Substitutions in a minibinder designed against Ligilactobacillus phosphoglycerate mutase

Target sequence: MGTIHFYIARHGQTRVNRLARLQGTTDSALTVRGLMNARSLGRRLANVRFNAIFASNLKRTQETADNIIQMNSFPDPPRFFLSDLREFDFGKYEEVRKRSLLPNALWTLGPIQILRTAFGHKHANGLVDLFDRMANDVRLESSEELSQRMRQTLEAIARVYQEGEPNILIVTHGLILSSFIESLGGNVPLLLVKNTDIVRIDYDQEKFMIVNSNSLEKKR

Starting binder sequence: MSVYEEILRILDEIERTTDPEERQRKIDRLDELLKEVAKMPDDEEYNERYYGALLRIFMRYMDSV

The predicted pose of the binder on its target:
């Protein structure tokens, strides 16, 4: 059994992203910039032979995956769409303008705690907790539930793709990816999981390892 | 130059910095500036700039979603 190489990307910019509105279960098409950035990522990955591609059940990840693999030098691999790769559901905050949330965040945490949460080692988990506290009358996913969906999905894929050293492309969302990285003890710097960012994560002997191919690394 | 302007400058530098040790030093500098902001007296002009900086930080924090 060899090492599995997960290539995990956040989908390209969408119209809802461009309008600076929250987008979890809400879906929208990629912008022209989103398409171009997905193709640019695809050119960077052109010489990677993928054994399979997994995206979430949301069209923005599927559209991103299509534009990535379109640039690949190898025959198209099988593609699968998995609901457990979907983004955090923001509930009543779906499509809300992000800047309009600042007063609620200030009421909930105060200004200094917002800054400390943003610069903490687990800022994605802090964001999940902020939404849960702001929503207080409706239960949202915990950060543990969110990261566990990702972990279990990758482990299931690993049980299927055990021969050689398979390369697997995953196209998912910002908050679920950041929460998963944090669950591995990784540090996701405040500004790095942008649309079409990619992380390499290897899986070997039932252990995930973040591969330092960018500025994402495990901190002590 | 104000503390708020330096905060904004350091956030931009952190985004552009790829070396982990250099980035950590800039994050440490930012933490020192945030501690200084916590000590500053209430000043309407600084409060407006501080709110602007906080909004920009909050919007970047929300960029992952």
């Amino acid at each position: 059994m060899g090492t599995i190489h997960f290539y995990i990307a956040r989908h390209g910019q969408t119209r809802v992203n461009r309008l600076a509105r929250l987008q979890g279960t809400t879906d929208s098409a990629l912008t022209v910039r989103g398409l171009m950035n997905a193709r640019s990522l695809g050119r960077r990955l052109a010489n990677v032979r993928f054994n399979a591609i997994f995206a979430s059940n949301l069209k923005r990840t599927q559209e991103t995956a299509d534009n990535i693999i379109q640039m690949n030098s190898f025959p198209d691999p099988p593609r699968f769409f998995l609901s457990d790769l979907r983004e955090f559901d923001f509930g009543k905050y779906e499509e809300v303008r992000k800047r309009s949330l600042l007063p609620n965040a200030l009421w909930t945490l105060g200004p200094i705690q917002i800054l400390r949460t943003a610069f903490g080692h687990k800022h994605a988990n802090g964001l999940v907790d902020l939404f849960d506290r702001m929503a207080n009358d409706v239960r949202l996913e915990s950060s543990e539930e969110l990261s566990q969906r990702m972990r279990q999905t990758l482990e299931a894929i690993a049980r299927v793709y055990q021969e050689g050293e398979p390369n697997i492309l995953i196209v998912t969302h910002g908050l679920i990816l950041s929460s998963f990285i944090e669950s591995l003890g990784g540090n996701v710097p405040l500004l790095l999981v942008k649309n079409t960012d990619i992380v390499r994560i290897d899986y070997d002997q039932e252990k995930f390892m973040i591969v330092n191919s960018n500025s994402l690394e495990k901190k002590r | 130059m104000s503390v708020y302007e330096e905060i904004l400058r350091i956030l931009d530098e952190i985004e552009r910095t790829t070396d982990p040790e250099e980035r950590q030093r800039k994050i440490d500098r930012l933490d020192e500036l945030l501690k200084e902001v916590a000590k500053m007296p209430d000043d309407e002009e600084y409060n407006e700039r501080y709110y602007g900086a906080l909004l920009r930080i909050f919007m970047r924090y929300m960029d992952s979603v």

The site on this phosphoglycerate mutase comprised a largely helical, hydrophobic surface from Lys98 to Phe131 and a neighbouring region around Arg10 and Leu175. The 65-residue binder approached it mainly through its third helix. All structures and outcomes described here are unverified predictions from a structural model. Each mutant was compared with its parent, the best design up to that point.

Predicted affinity after Arg23→Glu/Phe58→Tyr was reduced. Arg23 had made no stable contact, whereas Phe58 had rested against the target's Leu101, Leu102 and Ala105. A hydroxyl may have been unwelcome in that nonpolar patch, but the mutant could not be placed reliably, and neither substitution was tested alone.

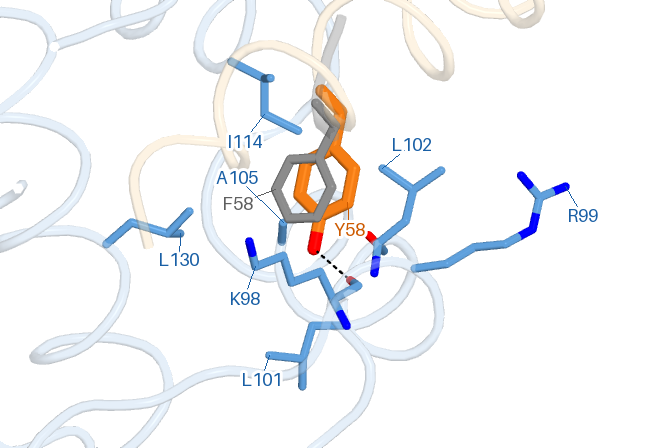
Phe58→Tyr near target Leu101, Leu102 and Ala105, with the old side chain gray, the new one orange and target residues blue. Dashes in these pictures mark polar contacts in a single prediction; some don't hold up in repeat predictions, and the text doesn't count them.

Asp31→Glu/Tyr61→Trp greatly helped modelled binding, and this mutant became the parent. Unlike Asp31, the longer Glu31 on the second helix reached the target, touching Ile112 and forming a salt bridge with Arg116. Trp61 retained the tyrosine's hydrogen bond to the target's His123 backbone and extended its larger ring to Leu109, Ile114, Gly126 and Leu130. Either change could have contributed.

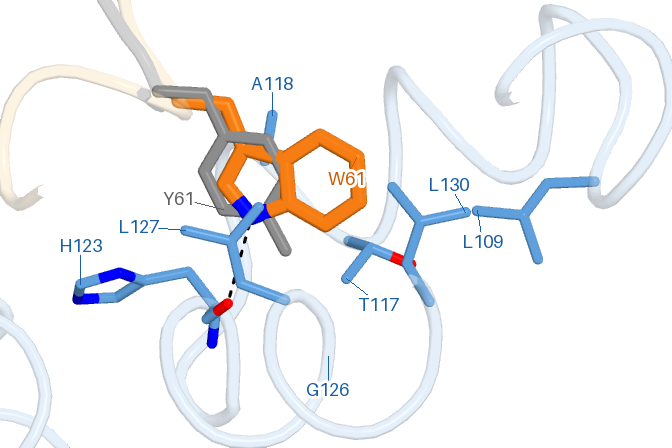
Tyr61→Trp among target Leu109, Thr117, Ala118, His123, Leu127 and Leu130.

The computed outcome for Glu31→Val/Leu55→Ile/Phe58→Lys was a large loss, and no dependable binding arrangement emerged. Valine could not preserve the salt bridge, isoleucine reshaped a side chain that had lain against target Arg99 and Leu102, and lysine brought charge to the hydrophobic surroundings of Phe58.

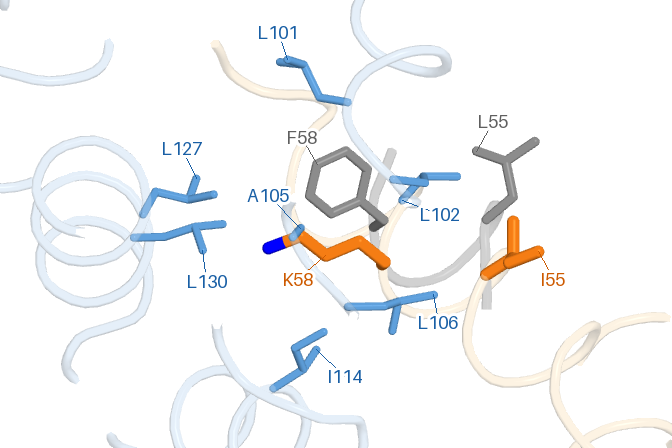
Phe58→Lys and Leu55→Ile near target Leu101, Leu102, Ala105 and Leu106.

Expected affinity fell after Ile57→Leu. The leucine, on the third helix, still met target Leu115 and Phe119 and added Ile114, while the binder's Arg60 lost touch with target Leu192. These contacts did not readily explain the decline.

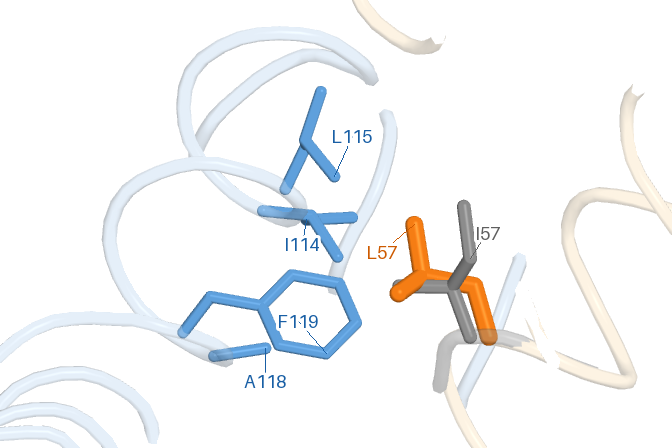
Ile57→Leu beside target Ile114, Leu115, Ala118 and Phe119.

Arg60→Gly also hurt predicted binding. The arginine had hydrogen-bonded to the target's Ala118 backbone and lain along Phe119 and Leu192, whereas glycine only grazed Leu190. Losing these interactions probably mattered, and glycine may also have loosened the helix.

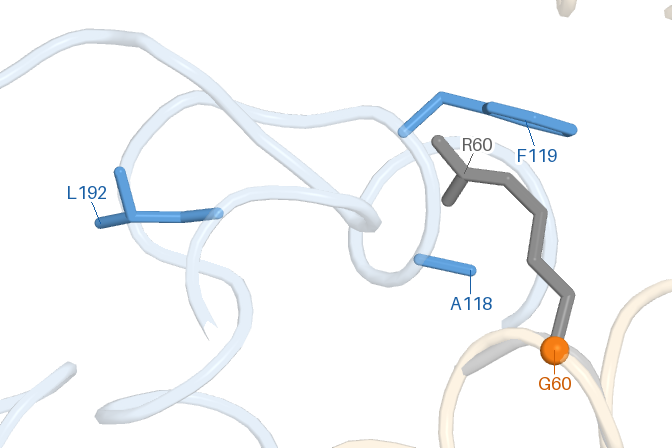
Arg60→Gly near target Ala118, Phe119 and Leu192.

For Leu30→Tyr/Leu54→Arg, the modelled result was a heavy loss. Tyr30 traded packing against target Leu115 for a hydrogen bond to its backbone and contact with Phe119. Arg54 kept target Pro111 but lost Leu106, and its charge plausibly suited that nonpolar surface poorly. The binder's Ile14 and Ile27 also came away from Phe119.

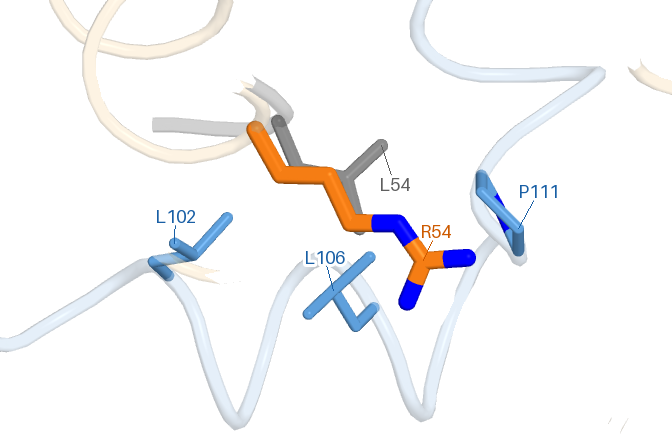
Leu54→Arg near target Leu102, Leu106 and Pro111.

Predicted affinity improved after Pro20→Gln/Gln24→Met/Val65→Asn, and all three were carried forward. Positions 20 and 24, on the second helix, had made no lasting contact. Gln20 now hydrogen-bonded to target His121, and Met24 brushed Arg116. At the C-terminus, Asn65 exchanged valine's contacts with target Leu22 and Leu175 for hydrogen bonds to Asn17, Gln23, Glu87 and Lys98. The binder's Asp28 also gained a salt bridge to Arg116, so the benefit could not be assigned to one change.

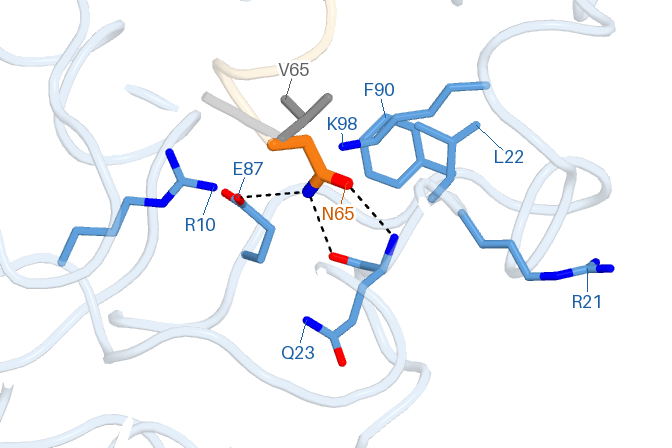
Val65→Asn among target Arg10, Leu22, Gln23, Glu87, Phe90 and Lys98.

Met62→Leu helped computed binding and was retained. Leucine, near the end of the third helix, kept contact with target Lys98, Leu127 and Phe131, but gave up Leu22 and a backbone hydrogen bond to Lys98. Elsewhere, the binder's Ile27 and Leu30 settled against target Ile112. A less flexible hydrophobic side chain may have fitted better, although its own contacts did not account for the gain.

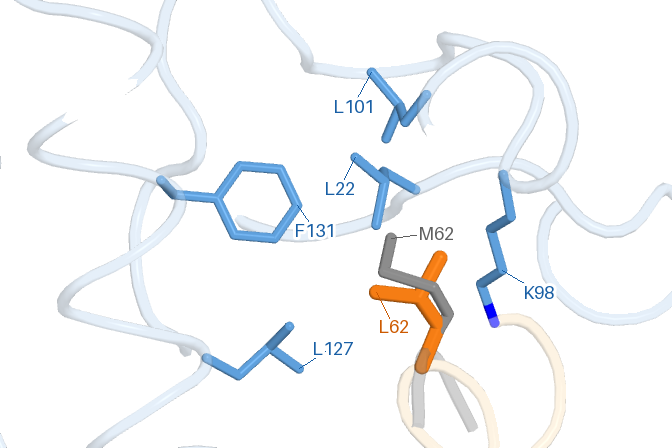
Met62→Leu near target Leu22, Lys98, Leu127 and Phe131.

The expected outcome for Glu31→Asp/Ile57→Val/Leu62→Asp was a large loss. The shorter Asp31 lacked the salt bridge to target Arg116, while Val57 kept the same partners as isoleucine. Asp62 lost target Phe131 and placed a carboxylate against Leu127, probably at the cost of shedding bound water.

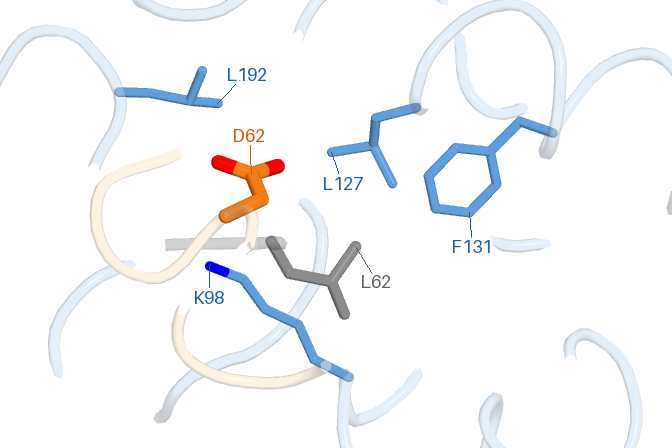
Leu62→Asp near target Lys98, Leu127 and Phe131.

Modelled affinity dropped sharply after Leu30→Trp/Glu31→Trp/Asp63→Ile. Both tryptophans contacted target Pro111 and Ile112, but the binder's Ile27 and Leu34 lost Ile112, and Leu54 lost Pro111, suggesting that the rings had crowded out existing packing. The salt bridges from Glu31 to target Arg116 and from Asp63 to target Lys98 also disappeared.

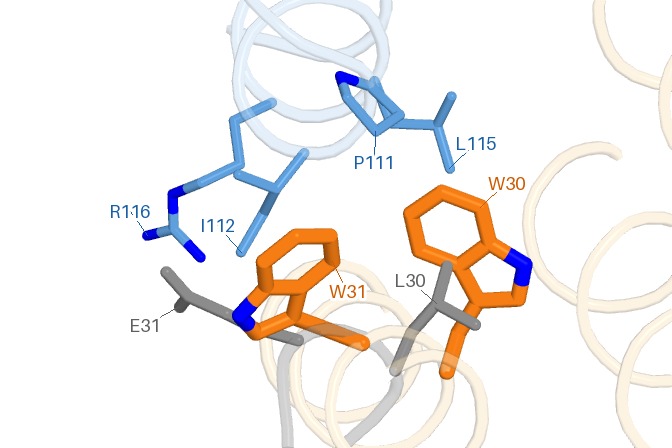
Leu30→Trp and Glu31→Trp against target Pro111, Ile112, Leu115 and Arg116.

Asn65→Asp left predicted binding essentially unchanged, and the parent was kept. In that parent, Asn65 lay against target Ala124, Leu127 and Leu175, with hydrogen bonds to Ser178 and the Leu175 backbone. Asp65 instead made only glancing contacts around target Arg10, His11 and Glu87. The terminus thus appeared to have no single essential arrangement.

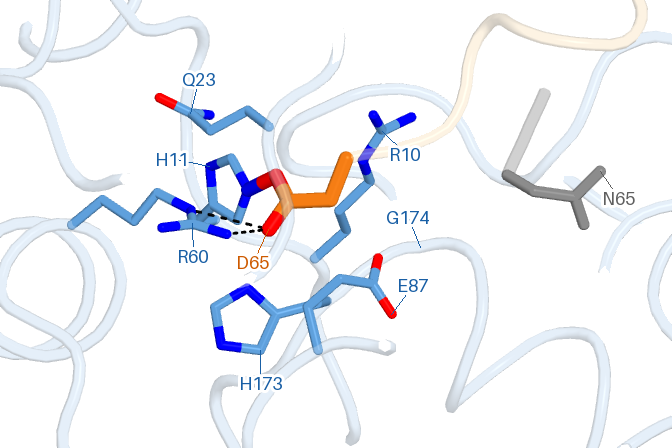
Asn65→Asp near target Arg10, His11, Gln23 and Glu87, with the old binder laid onto the new pose.

With Trp61→Tyr/Asn65→Ile, the computed outcome was a substantial loss. Tyr61 formed additional hydrogen bonds, including one to target Thr117, but no longer reached Ile114 or Leu130. Ile65 replaced the terminal hydrogen bonds with hydrophobic contacts, among them target Leu22, Phe90 and Phe131. The smaller ring at position 61 was a plausible cause, though it was not isolated.

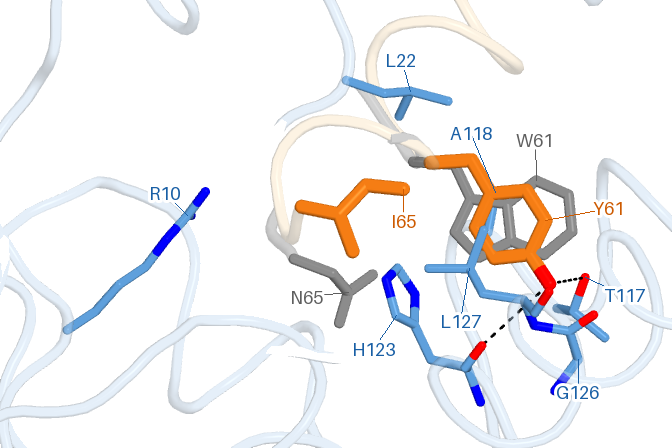
Trp61→Tyr and Asn65→Ile near target Arg10, Leu22, Thr117, His123 and Leu127.

Expected affinity was much reduced after Met59→Glu/Trp61→Phe. Met59 had lain along target Lys98 and Arg99, yet Glu59 scarcely reached Arg99 despite their opposite charges, suggesting that this position relied on the nonpolar stems of those side chains. Phe61 kept most of tryptophan's neighbours but lost Ile114 and had no ring NH to donate a hydrogen bond.

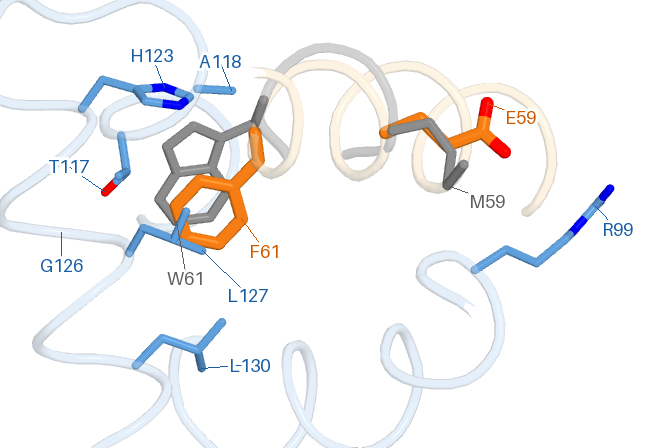
Trp61→Phe and Met59→Glu near target Arg99, Thr117, His123, Leu127 and Leu130.

Ile14→Met/Asp28→Leu/Phe58→Lys severely hurt predicted binding, and the mutant could not be positioned with confidence. Ile14, on the first helix, had touched target Leu115 and Phe119, and Asp28 had paired with Arg116. Every mutant altered at position 58 had shared this uncertain placement, which implicated the loss of phenylalanine, although other substitutions always accompanied it.

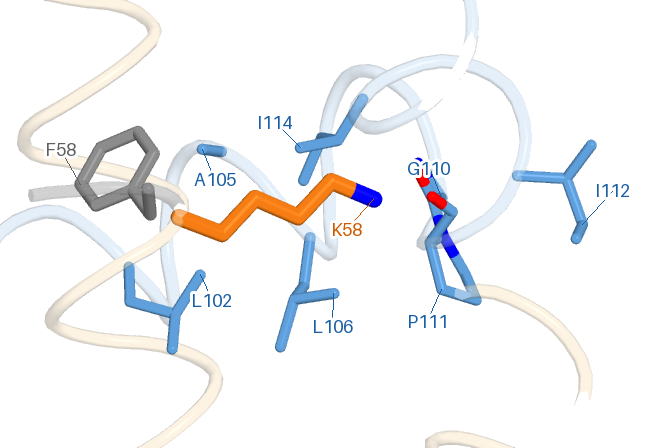
Phe58→Lys near target Leu102, Ala105, Leu106 and Ile114, with the mutant laid onto the earlier design's pose.

The modelled outcome for Met24→Arg/Tyr50→Phe/Ile57→Gln was a loss, and the binder shifted on the target. Arg24 gave up methionine's contacts with target Arg116 and Phe119, perhaps through charge repulsion. Phe50 met target Leu115, whereas tyrosine had only skimmed Pro111. Gln57 kept its neighbours, Leu115 and Phe119, but offered them a polar amide.

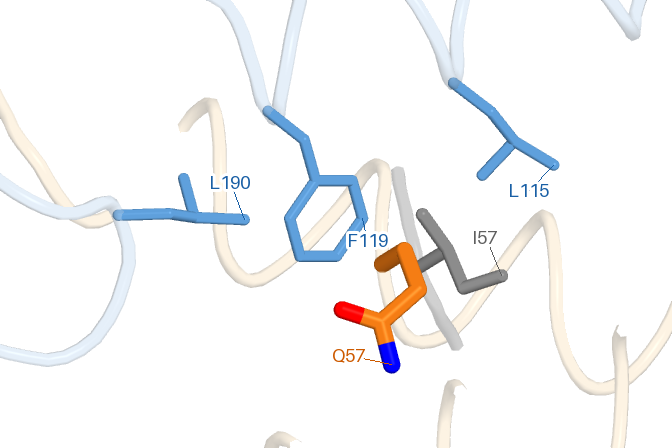
Ile57→Gln near target Leu115, Phe119 and Leu190.

Predicted affinity fell steeply after Asp28→Gly/Tyr51→Val. Gly28 could not maintain the salt bridge to target Arg116, and Val51 hardly reached target Leu102, against which the tyrosine had rested. Both new residues also form helices relatively poorly, which may have added to the cost.

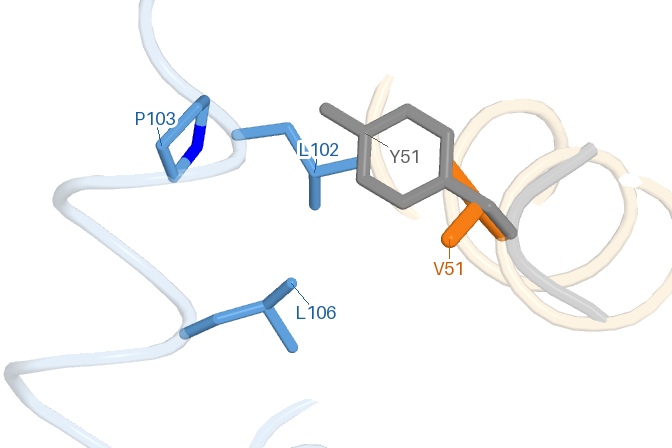
Tyr51→Val near target Leu102, Pro103 and Leu106.

The best design overall carried Pro20→Gln/Gln24→Met/Asp31→Glu/Tyr61→Trp/Met62→Leu/Val65→Asn. It was predicted to bind far better than the starting binder, with a confidently modelled interface.

Final binder sequence: MSVYEEILRILDEIERTTDQEERMRKIDRLEELLKEVAKMPDDEEYNERYYGALLRIFMRWLDSN

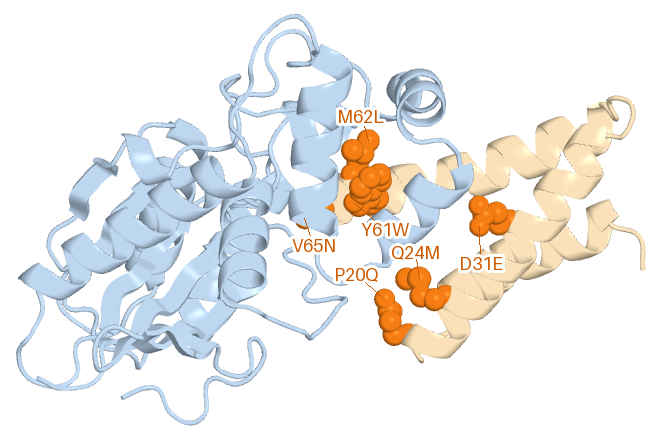
The final complex, with the target pale blue, the binder pale orange and side chains differing from the start shown as orange spheres.

Taken together, the predictions favored a hydrophobic third-helix face, with Phe58 against the target's Leu101, Leu102 and Ala105, Trp61 between Ile114 and Leu130, and Leu62 against Leu127 and Phe131. Binder residues Tyr51, Leu54, Leu55, Ile57 and Met59 extended this face, and Arg60 was preferred to glycine. On the second helix, the predictions favored aliphatic residues at positions 27, 30 and 34 against target Ile112, with acidic Asp28 and Glu31 reaching Arg116. The C-terminus accepted asparagine or aspartate.

Designs were predicted to fare worse with charge or added polarity on the hydrophobic face, smaller rings at position 61, bulky aromatics at positions 30 and 31, or lost salt bridges to Arg116. Most of these preferences were inferred from combined substitutions. Only those at positions 57, 60, 62 and 65 were examined singly.